# Fitting a helical minibinder to an arsenic resistance operon repressor

How does a binder grip a surface where small alanines and greasy leucines lie among charged and polar side chains? It has to cover the nonpolar atoms while leaving the polar groups a partner or access to water. That is the problem at this site on the arsenic resistance operon repressor from Gammaproteobacteria.

Target sequence: MSAITVFDPAMCCSSGVCGPKPDQKLSVFSADLSHLESLGHQVIRHNLAQEAAVFAANLTVRAMLEAHQNEALPIIMRDGEMVSYGAYPTREQLVAMVAGEPVEMDEAKSVTATDGCCCSGAC

Starting binder, 64 residues: SKKEVPFALVNYAAEQGPEVKDEVLDALDAFKEEVEEEAEEDEDAEEVLELIDFAKLLVRIIFN

The two are predicted to dock like this:
């Protein structure tokens, strides 16, 4: 059993309701987290829009946001240690994280987890 | 406490939307100036200043 903590970027909706553009990648990620929960792992998510103080209280999260800004999020931690940042992991990567295996996220395979922009310079 | 004020403003900005971004950044700057007047006599003031700067960064990230 492991604890996975996800620091999500803020939603860009003016009333806190993210609108009619469902992001399929985020839905898949949520389902993958539910899969981890069904395996007995704890999953905790924090949203920047509602829990900014929690982001500031974590020195690793704070340093990442200071260094990378919007490219730092999402940040995924296992048992308090950061294991990935800047992209939503795949299901296989999440399973590897809870198994304690190394997870590589430094390839240009980011799934545009920020603001819906494909931010490799093509926007 | 003074450490919570910057993040209450961040949460407010996120709830209201980009229309209040400049108002919230101005409020954070005004609060920073108040805290700076106390910085020489209060070690907690320096920590609060760092949190204000981080809160401004968060507002910019939210509305990037």
């Amino acid at each position: 059993m492991s604890a996975i903590t996800v620091f999500d970027p803020a939603m860009c909706c003016s009333s806190g309701v993210c609108g009619p553009k469902p992001d399929q990648k985020l839905s898949v990620f949520s389902a993958d987290l539910s899969h981890l929960e069904s395996l007995g792992h704890q999953v905790i998510r924090h949203n920047l829009a509602q829990e900014a103080a929690v982001f500031a209280a974590n020195l690793t999260v704070r340093a990442m946001l200071e260094a990378h800004q919007n490219e730092a999020l999402p940040i995924i931690m296992r048992d308090g240690e950061m294991v990935s940042y800047g992209a939503y992991p795949t299901r296989e990567q999440l399973v590897a994280m809870v198994a304690g295996e190394p997870v590589e996220m430094d390839e240009a395979k980011s799934v545009t987890a920020t603001d819906g922009c494909c931010c490799s310079g093509a926007c | 406490s003074k450490k919570e004020v910057p993040f209450a403003l961040v949460n407010y900005a996120a709830e209201q939307g980009p229309e209040v971004k400049d108002e919230v950044l101005d409020a954070l700057d005004a609060f920073k100036e108040e805290v700076e007047e106390e910085a020489e006599e209060d070690e907690d003031a320096e920590e609060v200043l760092e949190l204000i700067d981080f809160a401004k960064l968060l507002v910019r990230i939210i509305f990037n």

Nothing here is measured in a lab: the structures are computed, and each effect is judged from the modelled interface.

At the start, binder helix 1 lays Phe7, Val10 and Ala14 against target alanines. Helix 3 adds packing from Phe54, Leu57, Leu58, Ile61 and Ile62, plus a salt bridge from Glu50 to target Arg62. Each round makes swaps in the baseline, the best design so far. Residues belong to the binder unless marked as the target's.

## Helix 3 and the alanine patch

What happens with tryptophan in place of Phe54 and tyrosine in place of Leu57? The pair is predicted to weaken binding and is dropped. Phe54 spans target Ala56, Arg62, Leu65 and Glu66, whereas tryptophan misses the alanine. Tyr57 leaves target Glu66 for target Leu65 and Gln69, hydrogen bonding to the leucine's backbone. Ile61 loses those same partners, which suggests that the larger rings crowd existing packing.

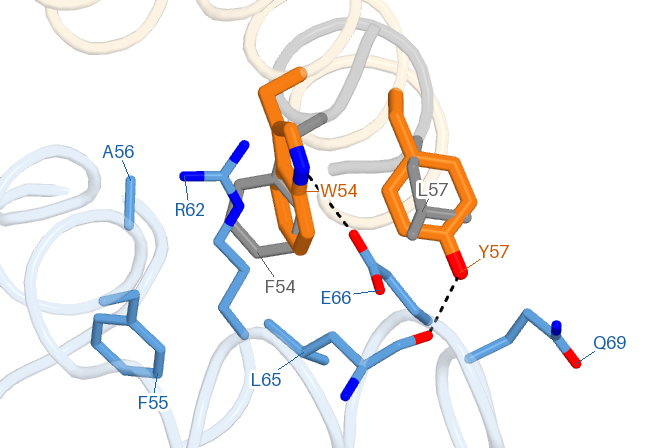
Tryptophan in place of Phe54 and tyrosine in place of Leu57, with old side chains gray, new ones orange, and target residues including Arg62, Leu65 and Gln69 blue. In every panel, a dashed line is a polar contact in that particular model; only those that persist from model to model count as bonds in the text.

How about methionine in place of Asn11, aspartate in place of Glu15, tryptophan in place of Glu50 and threonine in place of Phe54? This design ranks lower, so the baseline stays. Trp50 rests on target Leu59 and Arg62 but cannot form a salt bridge. The short Thr54 misses target Leu65 and Glu66, and the binder shifts. Positions 11 and 15 make little or no contact, so helix 3 is the likelier cause.

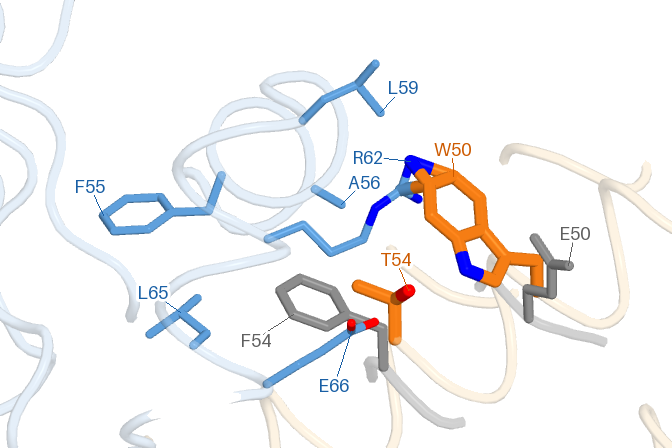
Threonine in place of Phe54 and tryptophan in place of Glu50, near target Ala56, Leu59 and Arg62.

What comes of serine in place of Asn11 and leucine in place of Phe63? The swaps are predicted to be neutral and are not kept. Asn11 only grazes the target stretch from Ala49 to Ala52, and serine grazes part of it. Neither side chain at 63 engages the target.

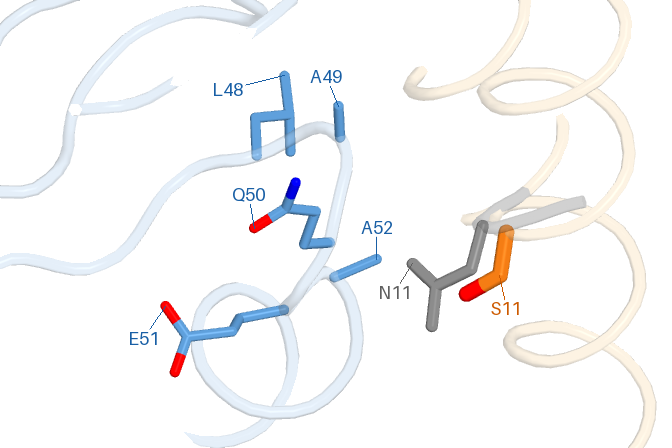
Serine in place of Asn11, beside target Leu48 through Ala52.

What follows from glutamate in place of Phe7 and tyrosine in place of Gln16? The pair is predicted to be strongly deleterious and is discarded. The variant cannot be placed reliably on the target. In the baseline, Phe7 covers target Ala52, Ala53 and Ala56, while Gln16 merely brushes target Ser14. A carboxylate is probably a poor cover for those methyl groups.

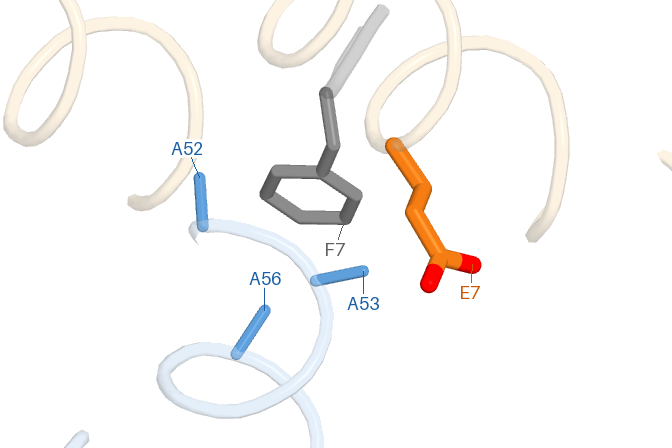
Glutamate in place of Phe7, with target Ala52, Ala53 and Ala56.

## Around target Arg62, and away from the interface

How does the binder fare with arginine in place of Glu37 and asparagine in place of Leu51? The pair is predicted to strengthen binding and enters the baseline. Leu51 hardly reaches target Arg62, but Asn51 hydrogen bonds to it, an amide plausibly suiting that charged neighbor better. Glu50 trades its salt bridge for a backbone hydrogen bond to the same arginine, and Asn11 gains a bond to the backbone of target Ala52. Position 37, on helix 2, makes no steady contact, though an indirect contribution remains possible.

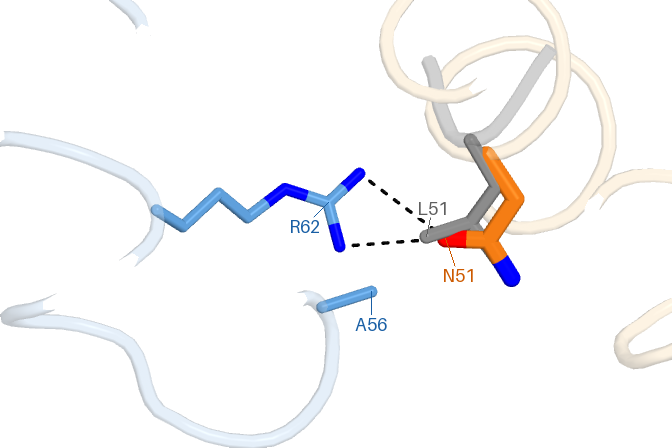
Asparagine in place of Leu51, with target Ala56 and Arg62.

What about proline in place of Glu43 and aspartate in place of Glu50? The design ranks about level, and the baseline stands. Position 43 lies off the interface. Position 50 now holds target Arg62 through its backbone, which either acid can do.

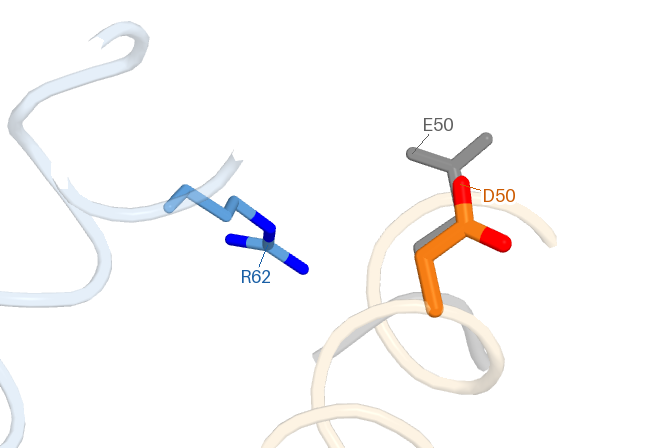
Aspartate in place of Glu50, beside target Arg62.

What happens with proline in place of Lys2 and glycine in place of Glu40? These loop swaps are predicted to be beneficial, and both carry forward. Neither position has a lasting target contact before or after, so contacts do not explain the gain.

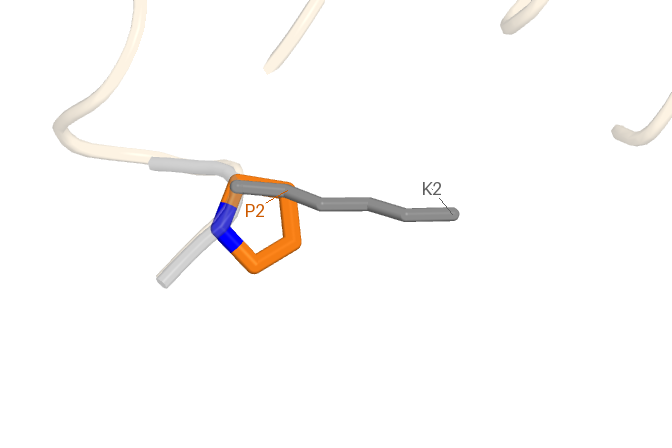
Proline in place of Lys2, with no target residue near enough to draw.

And aspartate in place of Glu50 with threonine in place of Ile52? The combination is predicted to destabilize the complex and is set aside. The backbone bond to target Arg62 survives, and position 52 stays off the target. Since Asp50 is tolerated alongside Pro43, the polar threonine may be disturbing the binder's own packing, but the interface offers no explanation.

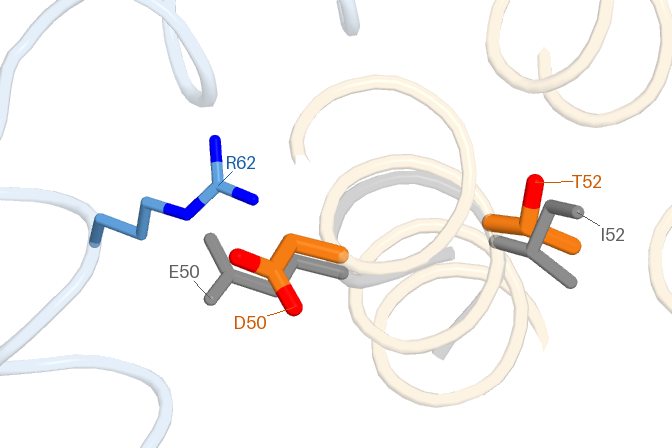
Aspartate in place of Glu50 and threonine in place of Ile52, with target Arg62.

## Along the contact faces of helices 1 and 3

What results from glycine in place of Asn51, arginine in place of Phe54, threonine in place of Ile61 and methionine in place of Ile62? The variant ranks far lower and is dropped. No dependable bound arrangement emerges. The swaps remove the amide that bonds to target Arg62, put a positive charge near that arginine and alter both contacting isoleucines. Any of these could contribute.

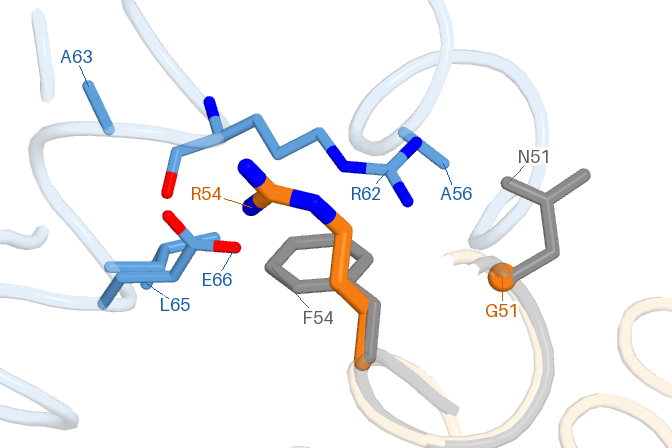
Arginine in place of Phe54 and glycine in place of Asn51, laid onto the earlier pose near target Arg62, Leu65 and Glu66.

How does helix 1 take tyrosine in place of Asn11 and aspartate in place of Ala14? Binding is predicted to weaken, so neither swap stays. In this baseline, Asn11 hydrogen bonds to the backbone of target Gln50 and Ala52, while tyrosine only leans on the glutamine. Asp14 still meets target Ala49, but its charge may fit there less well than a methyl group.

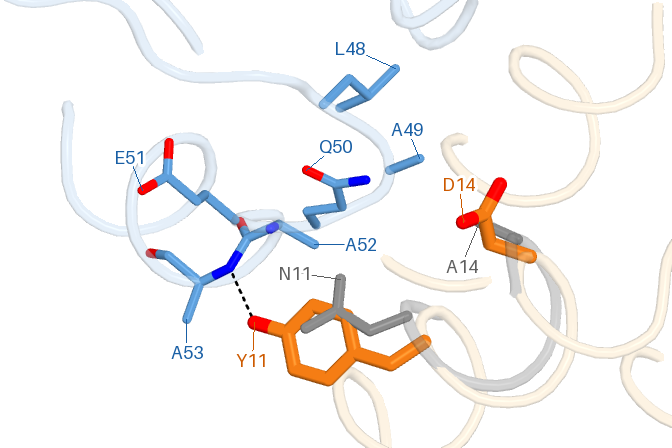
Tyrosine in place of Asn11 and aspartate in place of Ala14, near target Ala49, Gln50 and Ala52.

What about asparagine in place of Phe54 and threonine in place of Ile61? They are predicted to destabilize the complex greatly and are discarded. Asn54 retains only target Ala56. Ile61 lies against target Leu65, Gln69 and Asn70, whereas threonine meets target Leu48 and Asn70. Asn11 also loses its hydrogen bonds. The smaller, polar side chains seem unable to replace the nonpolar packing.

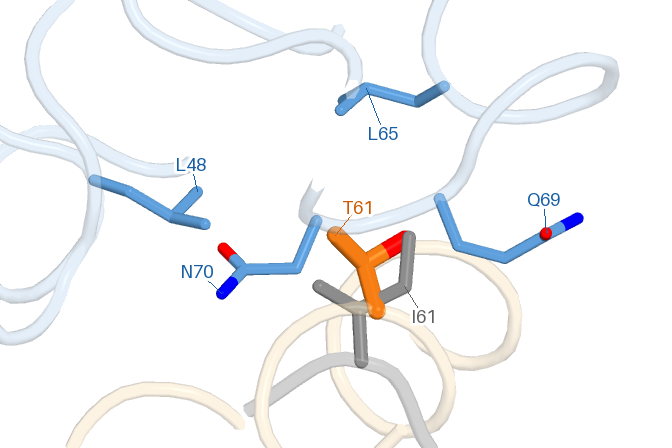
Threonine in place of Ile61, among target Leu48, Leu65, Gln69 and Asn70.

What comes of tryptophan in place of Phe54 and leucine in place of Ile61? The design ranks far lower, leaving the baseline unchanged. Tryptophan again misses target Ala56. Leu61 loses target Leu65 while gaining a backbone hydrogen bond to target Asn70, and Asn51 lets go of target Arg62. Both replacements are hydrophobic, so shape appears to matter too.

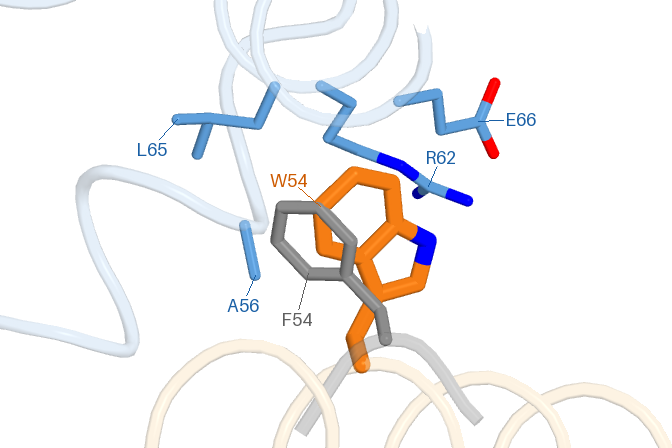
Tryptophan in place of Phe54, with target Ala56, Arg62, Leu65 and Glu66.

How about glutamine in place of Ala14, with leucine in place of each of Phe54, Ile61 and Ile62? The set is predicted to weaken binding sharply and is not kept. Gln14 bonds to the backbone of target Gln50, but Leu54 keeps only target Arg62. Leu61 trades target Leu65 and Gln69 for target Leu48, and Leu62 moves from target Ala10 and Leu48 to target Ala49. Phe7 and Val10 both lose target Ala52, suggesting a poorer fit across both helices.

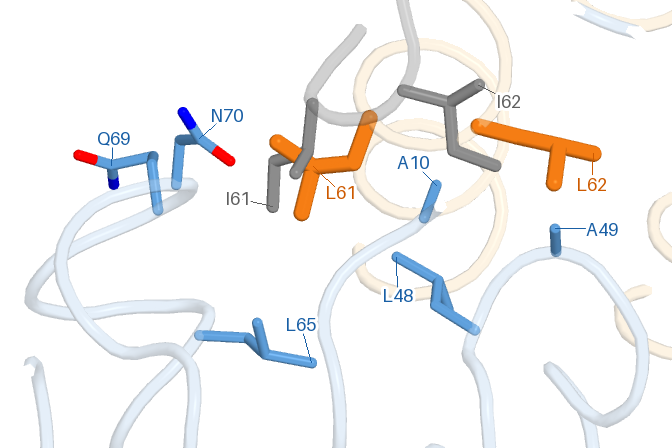
Leucine in place of Ile61 and of Ile62, near target Ala10, Leu48, Leu65 and Asn70.

## Helix 2 and the length of helix 3

What happens with asparagine in place of Asp26, arginine in place of Glu34, proline in place of Glu43 and aspartate in place of Glu50? Together they are predicted to stabilize the complex, and all join the baseline. Asp50 keeps the backbone bond to target Arg62, and the other positions lie off the interface, so contacts leave the gain unexplained. The swaps at 43 and 50 are neutral on an earlier baseline, which points tentatively to helix 2 and its reduced negative charge.

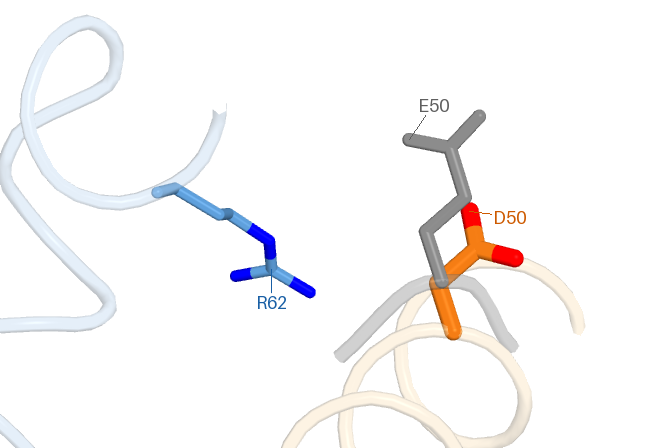
Aspartate in place of Glu50, next to target Arg62.

What follows from phenylalanine in place of Leu58 and tryptophan in place of Ile62? The pair is predicted to be highly deleterious and is dropped. Phe58 keeps target Leu48 and Ala52 and adds target Phe55, Ala56 and Leu65. Trp62 keeps target Ala10 but exchanges target Leu48 for target Met11 and Ala49. Meanwhile, Asn11 loses its bond to target Ala52, and Asn51 its bond to target Arg62. The added bulk may wedge these polar partners apart.

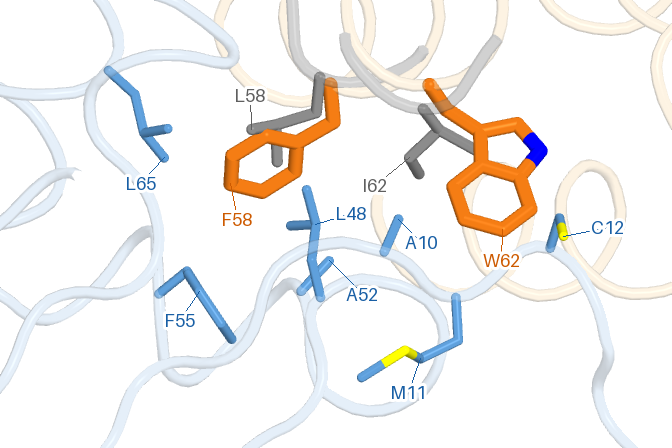
Phenylalanine in place of Leu58 and tryptophan in place of Ile62, near target Ala10, Met11, Leu48 and Phe55.

What about isoleucine in place of Phe7, methionine in place of Asn11, histidine in place of Phe54 and valine in place of Leu58? This variant ranks far below the baseline, which stays. Its position on the target is uncertain. Losing both phenyl rings around target Ala56, the amide at 11 or leucine's reach toward target Leu48 could each be costly.

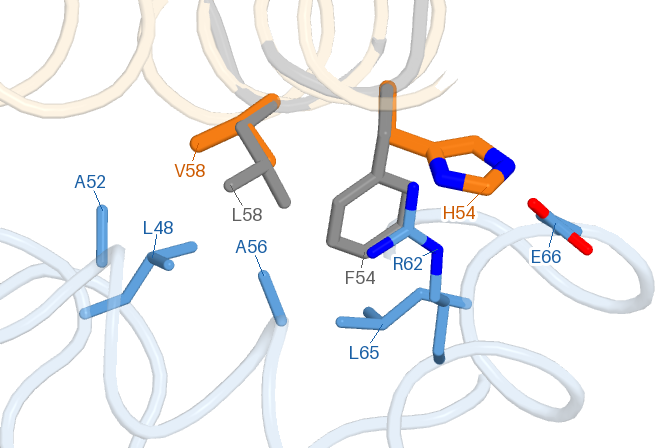
Histidine in place of Phe54 and valine in place of Leu58, laid onto the earlier pose near target Leu48, Ala56 and Arg62.

How does the binder fare with isoleucine in place of Phe54 and arginine in place of Ile61? Binding is predicted to weaken greatly, and the swaps are discarded. No trustworthy arrangement is found. Both original residues cover target Leu65, which a shorter branched side chain and a charged one probably do poorly.

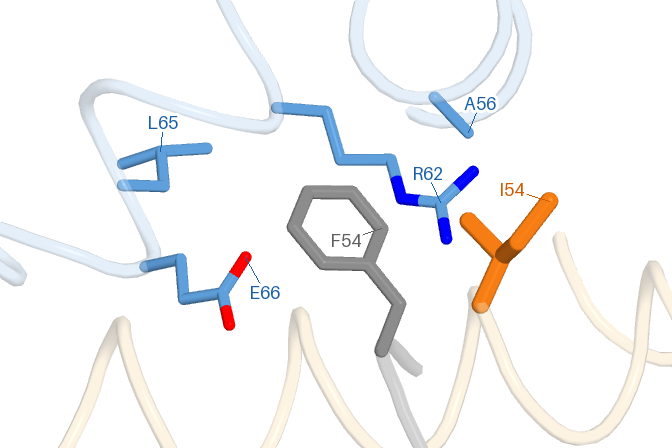
Isoleucine in place of Phe54, with target Ala56, Arg62, Leu65 and Glu66.

## The whole interface

The best design ranks far higher than the start. It carries Pro2, Asn26, Arg34, Arg37, Gly40, Pro43, Asp50 and Asn51.

Its sequence: SPKEVPFALVNYAAEQGPEVKDEVLNALDAFKERVEREAGEDPDAEEVLDNIDFAKLLVRIIFN

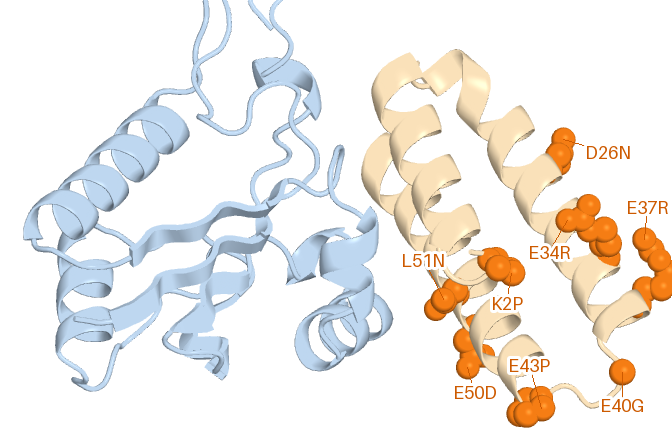
The final complex, with the target pale blue, the binder pale orange and side chains that differ from the start as orange spheres.

The predictions favor a closely fitted nonpolar face. On helix 1, that means an aromatic Phe7 and compact Val10 and Ala14 over the target's alanines. On helix 3, it means Phe54 reaching from target Ala56 to Glu66, supported by aliphatic Leu57, Leu58, Ile61 and Ile62. Every design that replaces Phe54 ranks lower, although each also carries other swaps.

Beside that face, the predictions favor short amides: Asn11 for the target backbone and Asn51 for target Arg62, which the backbone at position 50 also holds. Positions away from the target are worth varying, since every predicted gain includes some. The predictions disfavor charged or small polar groups on the packing face, as well as larger rings there, even when those rings touch more of the target.